# Mutating a nanobody against a Zoogloea helix-turn-helix regulator

An aspartate sits in a loop just beyond a helix on this target, a helix-turn-helix transcriptional regulator from Zoogloea, presenting a negative charge next to leucines and glutamates. The binder was a nanobody (VHH). All structures and changes in binding described here came from computer prediction, with nothing measured at the bench.

Target sequence, possibly one domain of the protein: MWEDRIVCRLRNSSYRRRNGLDAAAAFGKVLRRLRRQRGLTQEQLGLESDLRRTYVSVLELGRQQPSLTTILKLAAALGEPPGALVDLAADELRRGHHKPRQS

Starting nanobody: EVQLAESGGGLVEPGGSLRLSCAASGRISDTYRLGWGRQAPGKQRELVATIKSDGTTRYVDSVKGRFTISRDNAKNTVYLQMNSLKPEDTAVYYCNAKDLSLASPRYDSWGQGTQVTVSS

This is the structural model for those sequences.
């Protein structure tokens, strides 16, 4: 019983990773949304946050998870409270987790 | 709390040069990033060059190689040397200061601006 749940959970976890709804992707979507709301290019956000433009791009594409320091720099540059980006990323994960897979 | 006063703007022909100066006063610590932004007519203000207390500089691609930011820490003054000026550089140029400390969110300080006009 318990081991059957573990095996099912592992397969479902693998299945959801192919869906692209992990924490890095959720953060990247939030970051891009907030940046665009402020009318900033990736270059401008990089300057504002003291990060390289290419790193901003990598984060928005969900290719890397940000460090805590990076989250704090981005929040400050976007005029957001320190925890806002994390809260919004968690919201993105909840929406993706709730959304059924469609093909 | 940081006060910024720009000078050195003016009218210049394409290909010309100008040097902007910004006197910064008030409480300026080693965590401050100084810089220059500009606002062209009908556009939002954007940073173009920054300098940190350790001398690290950054530029937007559109001015890289033409503009040079520098600072004199003893005078709390930051400069922007603008060479090979183009009509698209026409804007009000603002001095900028931002405390990069992560203890709490902070708003940028901006000066009153100085007009740079590049036309024949």
């Amino acid at each position: 019983m318990w081991e059957d749940r573990i095996v099912c959970r592992l397969r479902n976890s693998s299945y959801r990773r192919r869906n692209g709804l992990d924490a890095a992707a959720a953060f990247g979507k939030v970051l891009r949304r907030l940046r665009r709301q402020r009318g900033l290019t990736q270059e401008q956000l990089g300057l504002e946050s003291d990060l390289r433009r290419t790193y901003v791009s990598v984060l928005e594409l969900g290719r890397q998870q940000p460090s805590l320091t990076t989250i704090l720099k981005l929040a400050a540059a976007l005029g957001e409270p320190p925890g806002a980006l994390v809260d919004l990323a968690a919201d993105e994960l909840r929406r993706g987790h709730h959304k059924p897979r469609q093909s | 709390e940081v006060q910024l006063a720009e000078s050195g703007g003016g009218l210049v022909e394409p290909g010309g040069s100008l040097r902007l100066s910004c006197a910064a006063s008030g409480r300026i610590s080693d965590t401050y990033r100084l810089g220059w932004g500009r606002q062209a007519p009908g556009k939002q203000r954007e940073l173009v060059a920054t300098i940190k207390s350790d001398g690290t500089t950054r530029y937007v691609d559109s001015v890289k190689g033409r503009f040079t930011i520098s600072r004199d820490n003893a005078k709390n003054t930051v400069y922007l040397q603008m060479n090979s000026l183009k009509p698209e550089d026409t804007a009000v140029y603002y001095c900028n200061a931002k405390d990069l400390s992560l203890a709490s969110p902070r708003y940028d300080s901006w000066g009153q601006g100085t007009q740079v006009t590049v036309s024949s």

Numbering is sequential along each chain, not an antibody scheme.

In the starting model, that aspartate, Asp50, formed salt bridges with binder Lys52 and Arg58 in CDR2. Binder framework residues Leu47, Val60 and Asp61 met the target helix running through Glu43, Gln44, Leu47 and Glu48, where Arg33 in CDR1 hydrogen-bonded to the backbone. In CDR3, Leu102 rested against target Leu72 and Lys73, while Asp108 lay near target Glu48.

Each trial mutated the working design, meaning the best so far, and was compared with it. Mutations always refer to the binder.

## Trial 1: Lys52→Arg

With Lys52→Arg in CDR2, the modelled interface deteriorated. Lysine had both packed against target Asp50 and formed a salt bridge with it, whereas arginine kept only the bridge. Conserving the charge apparently did not conserve the fit, and Lys52 stayed.

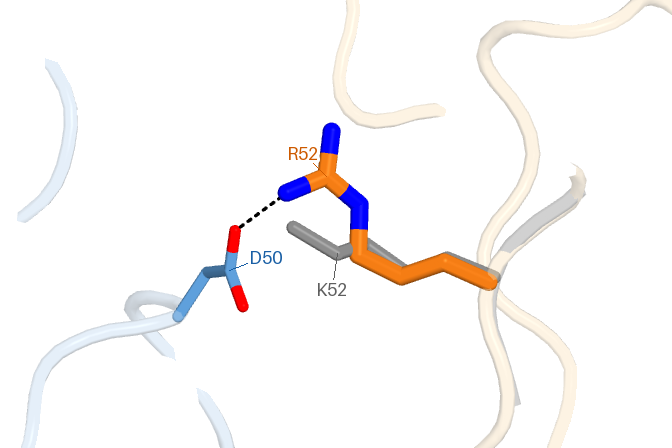
Lys52→Arg beside target Asp50, with the old side chain gray, the new one orange and target residues blue. Each close-up shows one of several predicted models, with close polar atoms joined by dashes; the discussion ignores those that don't recur across predictions.

## Trial 2: Tyr32→Ser + Lys52→Arg

Tyr32→Ser + Lys52→Arg left the modelled interface about the same. Neither residue at CDR1 position 32 made steady target contact, but this time Arg52 both packed against target Asp50 and paired with its charge. Serine may have helped arginine settle indirectly. Neither mutation was kept.

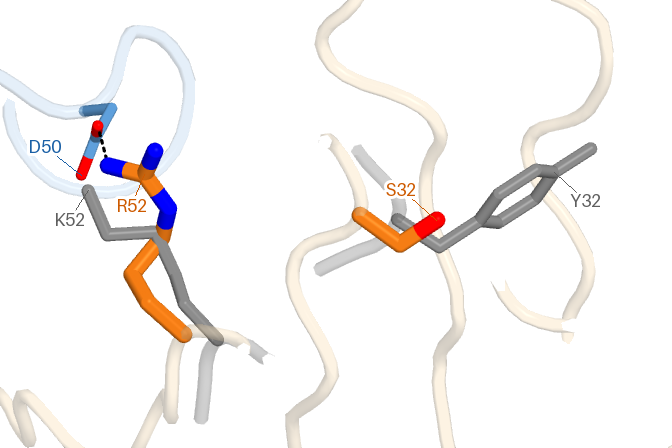
Tyr32→Ser + Lys52→Arg, with target Asp50.

## Trial 3: Leu102→Ile

The CDR3 mutation Leu102→Ile made the modelled interface deteriorate. Leucine's packing against target Leu72 and Lys73 vanished, as did binder Leu47's backbone hydrogen bond to target Gln44 and binder Lys52's packing on Asp50. Isoleucine is similarly hydrophobic but branches nearer the backbone, so shape probably mattered. Leucine remained.

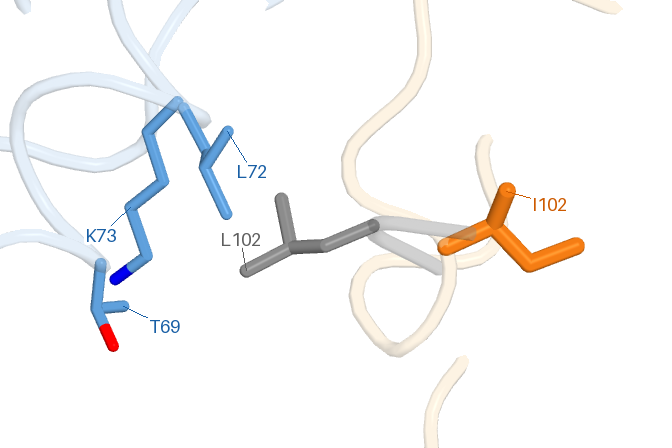
Leu102→Ile, with target Thr69, Leu72 and Lys73.

## Trial 4: Leu100→Asn

After Leu100→Asn in CDR3, the modelled interface was essentially unchanged. Leucine had only grazed target Asp50, and asparagine made no steady contact, so there seemed little to lose in this pose. Binder Lys98 gained a hydrogen bond to the target Glu48 backbone, but the mutation was not adopted.

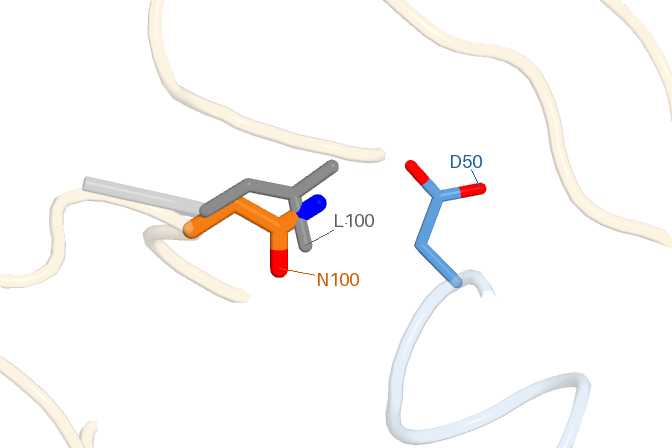
Leu100→Asn near target Asp50.

## Trial 5: Tyr59→Arg + Leu102→Arg

Under Tyr59→Arg + Leu102→Arg, the modelled interface deteriorated. Position 59 in CDR2 brushed target Glu43 before and after. Arg102 lost leucine's contacts with target Leu72 and Lys73, and the same two distant contacts disappeared as in trial 3. A positive charge plausibly suits that patch poorly, although either mutation could have contributed. Both were dropped.

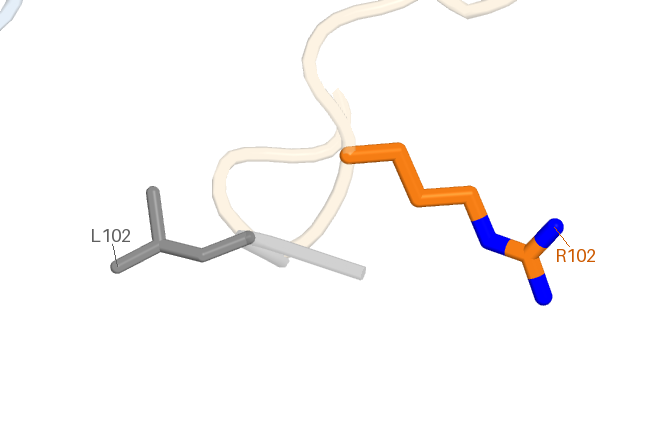
Leu102→Arg, with the old binder laid onto the new pose and no target residue close enough to draw.

## Trial 6: Tyr59→Glu

With Tyr59→Glu, the modelled interface improved. Tyrosine's marginal contact with target Glu43 went, and glutamate made no steady contact of its own. Elsewhere, binder Lys98 and Arg106 gained hydrogen bonds to the backbones of target Glu48 and Ala76, respectively, suggesting an indirect effect on how CDR3 sat. Glu59 entered the working design.

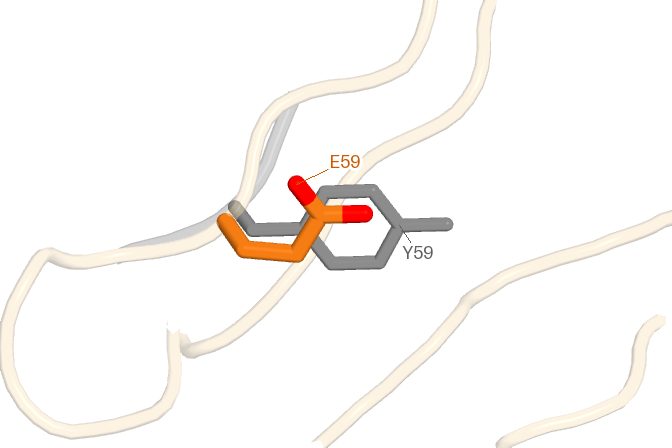
Tyr59→Glu, with no target residue near enough to draw.

## Trial 7: Pro105→Ile + Asp108→Asn

The CDR3 pair Pro105→Ile + Asp108→Asn improved the modelled interface. Isoleucine packed against target Ala76, where proline had made no steady contact. Asparagine only skimmed target Glu48, but removed a negative charge from beside another. Binder Arg106 gained a hydrogen bond to the target Glu80 backbone, while binder Lys98 lost its hydrogen bond and salt bridge to Glu48, and Leu102 came off target Lys73.

Added nonpolar packing and reduced repulsion are both plausible explanations, and the trial could not separate them. Both mutations were carried forward.

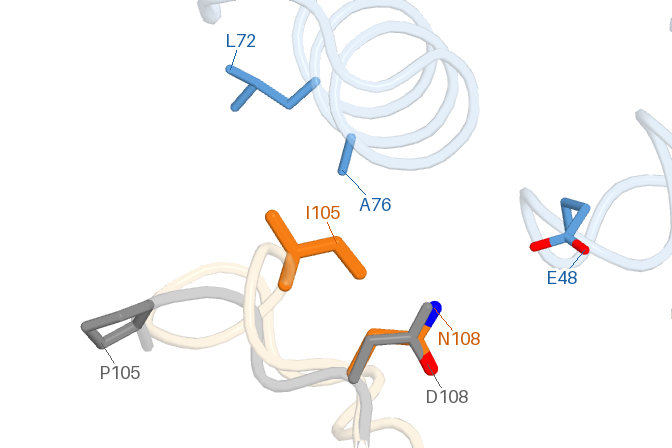
Pro105→Ile + Asp108→Asn, with target Glu48, Leu72 and Ala76 and the old binder laid onto the new pose.

## Trial 8: Arg58→Tyr + Ile105→Leu

The modelled interface held steady with Arg58→Tyr + Ile105→Leu. Tyrosine kept arginine's packing on target Leu47, but exchanged hydrogen bonds to the Gly46 and Leu51 backbones for hydrogen bonding and packing with Glu43. Leu105 reached target Leu72 and Lys73 as well as Ala76, while binder Leu47 lost its packing on target Glu48. Gains and losses may have cancelled, and neither mutation was kept.

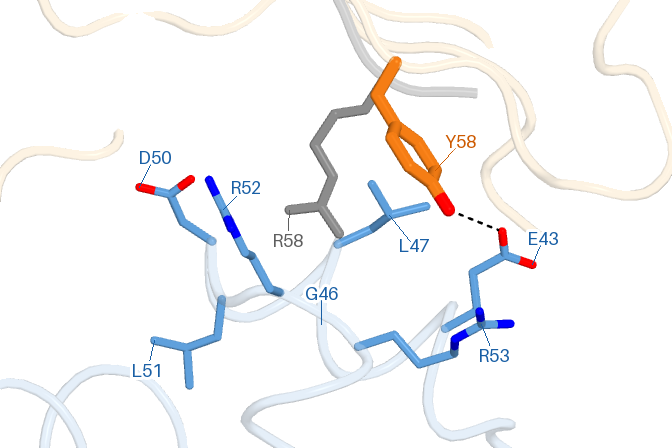
Arg58→Tyr among target residues including Glu43, Gly46, Leu47 and Leu51.

## Trial 9: Tyr32→Ile

Tyr32→Ile in CDR1 improved the modelled interface. Neither side chain touched the target steadily, and binder Arg106 lost its hydrogen bond to the target Glu80 backbone, so the contacts do not explain the result. Ile32 joined the working design.

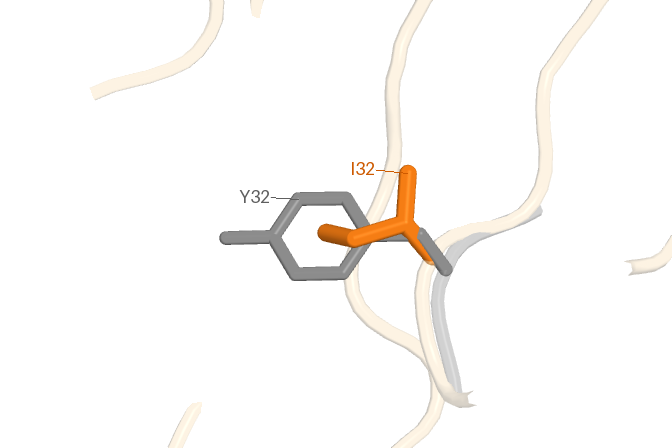
Tyr32→Ile, with no target residue within drawing range.

## Trial 10: Thr50→Met + Lys98→Tyr

With Thr50→Met + Lys98→Tyr, the modelled interface deteriorated sharply. Binder Thr50 in CDR2 had lightly touched target Leu47, and Lys98 in CDR3 had grazed target Glu48. The mutant could not be placed on the target with confidence, so its contacts cannot be interpreted. Extra bulk may have interfered at either position. Both mutations were discarded.

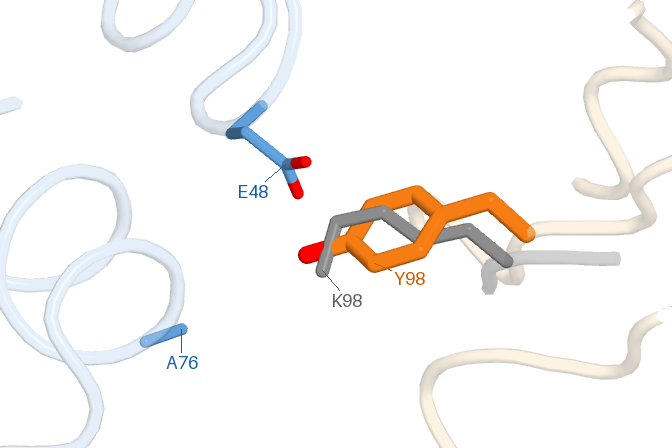
Lys98→Tyr, with target Glu48 and Ala76.

## Trial 11: Lys98→Ala

The modelled interface deteriorated with Lys98→Ala. Lysine's faint contact with target Glu48 disappeared, binder Leu102 shifted from target Thr69 toward Lys73, and Ile105 left target Ala76. New hydrogen bonds from binder Arg58 and Arg106 to the target backbone at Gly46 and Glu48 did not make up for it. Lysine, which stayed, may offset the nearby negative charge or help position CDR3.

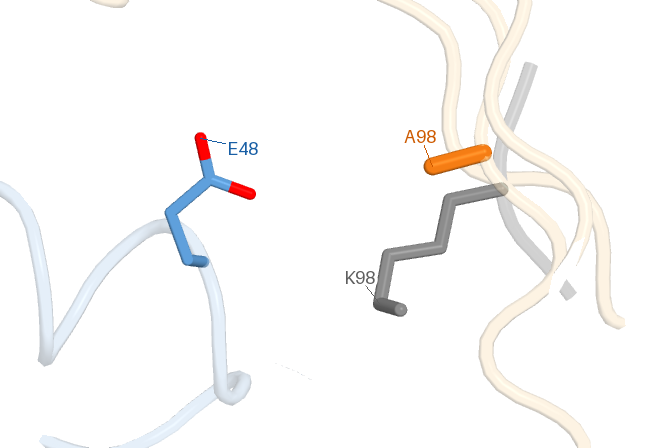
Lys98→Ala near target Glu48.

## Trial 12: Leu100→Val

Leu100→Val caused the modelled interface to deteriorate badly. Unlike in trial 4, leucine by now packed against target Asp50, which the shorter valine hardly reached. Binder framework residue Gln44 also lost its hydrogen bond to the target Gly39 backbone, although binder Val60 gained packing on target Leu47. Lost reach may have unsettled the wider fit, and valine was rejected.

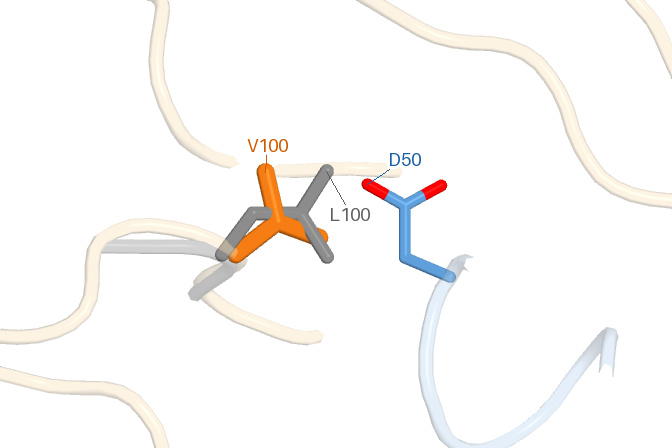
Leu100→Val beside target Asp50.

## Trial 13: Ser29→Gly

Ser29→Gly made no appreciable difference to the modelled interface. This CDR1 position had no steady target contact with either residue, so removing the small polar side chain apparently cost nothing. The working design kept serine.

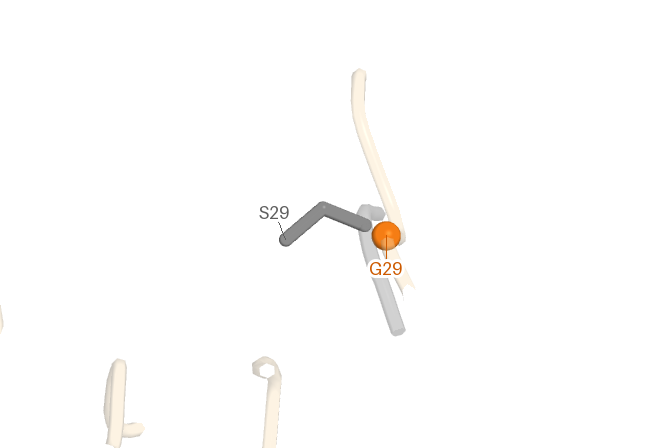
Ser29→Gly, with no target residue close enough to show.

## Trial 14: Leu100→Lys

After Leu100→Lys, the modelled interface deteriorated. Lysine packed against target Asp50 as leucine had, without forming a salt bridge. Binder Arg106 regained its hydrogen bond to the target Glu80 backbone, but binder Gln44 lost the one to Gly39. Bringing an unpaired charge into the interface may have been costly, and leucine stayed.

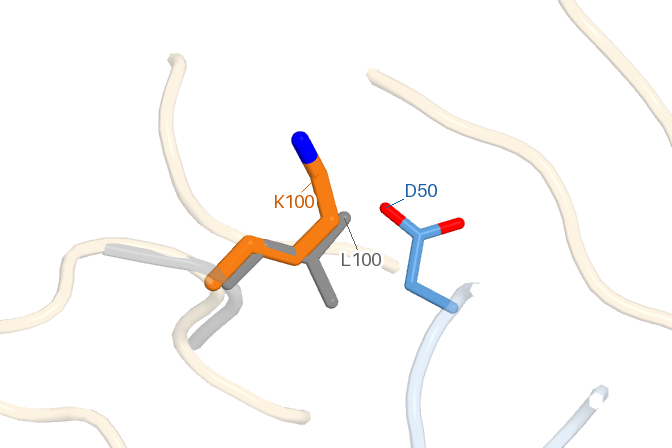
Leu100→Lys beside target Asp50.

## Trial 15: Ile105→Leu

With Ile105→Leu alone, the modelled interface stayed level. Leucine extended isoleucine's packing on target Ala76 to Leu72 and Lys73, but binder Leu102 lost Leu72. The two CDR3 side chains seemed to share one patch, so that contact simply changed hands. Ile105 was retained.

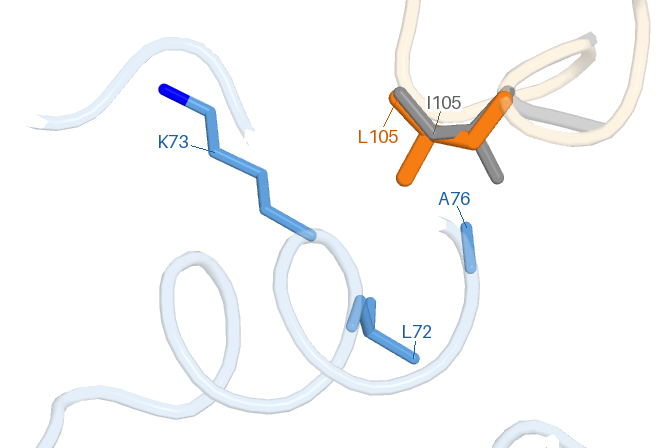
Ile105→Leu, with target Leu72, Lys73 and Ala76.

## Trial 16: Leu102→Gln

Leu102→Gln led the modelled interface to deteriorate. Leucine had packed against target Thr69 and Leu72, whereas glutamine just brushed Thr69. Binder Ile105 took up Leu72 and Arg106 bonded to the target Glu80 backbone, without rescuing the design. A polar amide probably fitted this patch less well than leucine's nonpolar tip, and it was not kept.

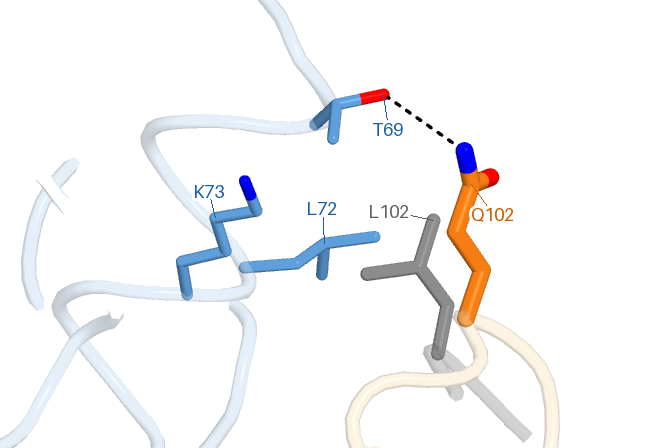
Leu102→Gln, with target Thr69, Leu72 and Lys73.

## Trial 17: Leu100→Arg

The modelled interface deteriorated under Leu100→Arg. Arginine replaced leucine's packing on target Asp50 with a salt bridge, and binder Arg106 gained the hydrogen bond to the target Glu80 backbone. Since binder Lys52 already paired with Asp50, another positive charge may have been worth less than the lost packing. Leucine remained.

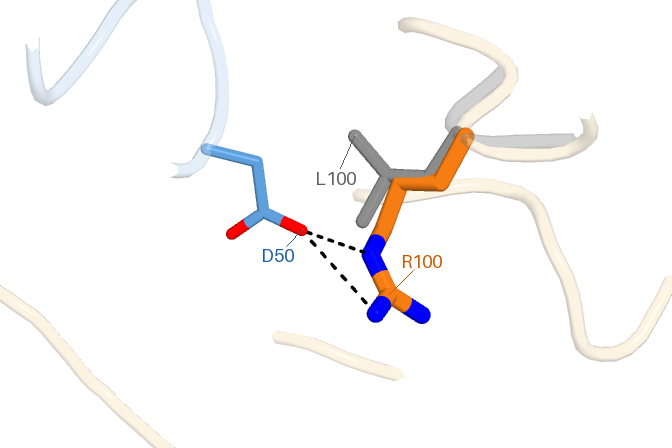
Leu100→Arg beside target Asp50.

## Trial 18: Arg58→Gly

With Arg58→Gly in CDR2, the modelled interface deteriorated. Arginine had lain against target Leu47 and hydrogen-bonded to the Leu51 backbone, while glycine scarcely touched Leu47. Binder Gln44 also lost its hydrogen bonds to the target Arg38 and Gly39 backbones. Given that tyrosine was tolerated in trial 8, this position seemed to need a large side chain more than a charge. Arg58 stayed.

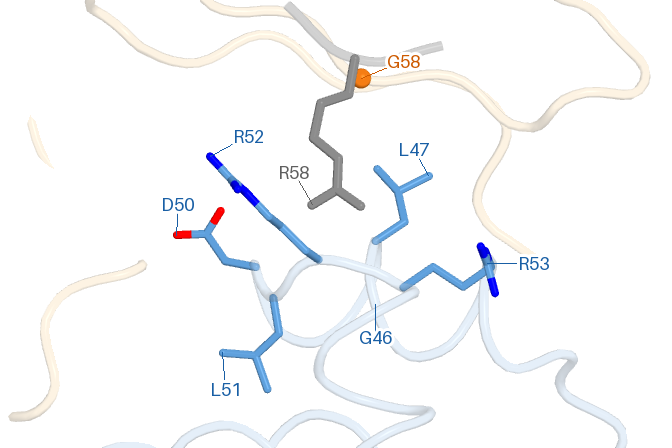
Arg58→Gly among target residues including Gly46, Leu47, Asp50 and Leu51.

## Trial 19: Leu100→Trp

Leu100→Trp made the modelled interface deteriorate severely. Tryptophan spread beyond leucine's contact with target Asp50 to Glu48, Ser49 and Lys73, while binder Leu102 lost target Thr69. The large ring may have crowded CDR3 out of position, so touching more of the target brought no benefit. It was not adopted.

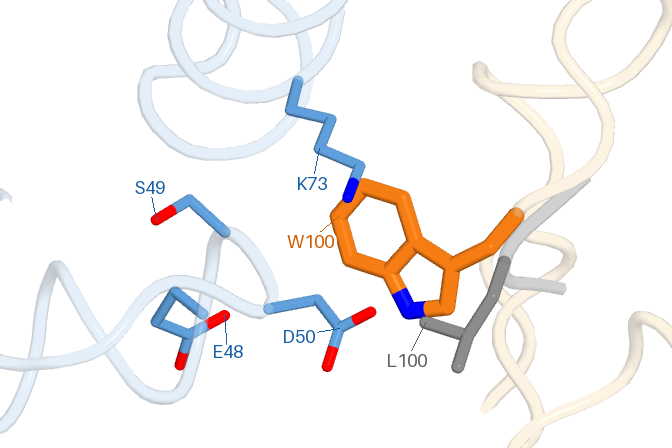
Leu100→Trp, with target Glu48, Ser49, Asp50 and Lys73.

## The final design

The best design came from trial 9 and carried Tyr32→Ile + Tyr59→Glu + Pro105→Ile + Asp108→Asn. Its modelled interface was confidently predicted and much improved over the start.

Final sequence: EVQLAESGGGLVEPGGSLRLSCAASGRISDTIRLGWGRQAPGKQRELVATIKSDGTTREVDSVKGRFTISRDNAKNTVYLQMNSLKPEDTAVYYCNAKDLSLASIRYNSWGQGTQVTVSS

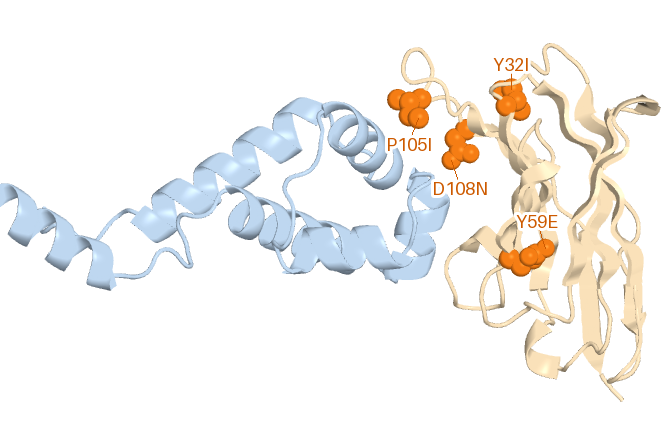
The whole final complex, with the target pale blue, the binder pale orange and side chains differing from the start as orange spheres.

## What the predictions favor for this target

Around target Asp50, the predictions favored lysine at binder position 52 for the salt bridge and leucine at 100 for packing. Once Leu100 had settled there, shorter, bulkier and positively charged replacements all fared worse, even one that made a salt bridge.

On the target's Thr69, Leu72 and Ala76 patch, they favored aliphatic side chains: leucine specifically at binder 102, and isoleucine or leucine at 105. Near target Glu48, they favored keeping binder Lys98, and possibly a neutral residue at 108, though that mutation was never tested alone.

Target Leu47 was best met by a large side chain at binder 58, able to pack and hydrogen-bond. Binder Arg33, Gln44, Leu47, Val60 and Asp61 supplied backbone hydrogen bonds and packing along the target from Arg38 to Glu48, but were never mutated. Ile32 and Glu59 were favored without steady target contact.

The predictions argued against stripping the side chains at binder 58 or 98, adding bulk at 50 and 98 together, putting polar or β-branched residues at 102, and replacing Leu100 merely to gain a charge pair or a broader footprint.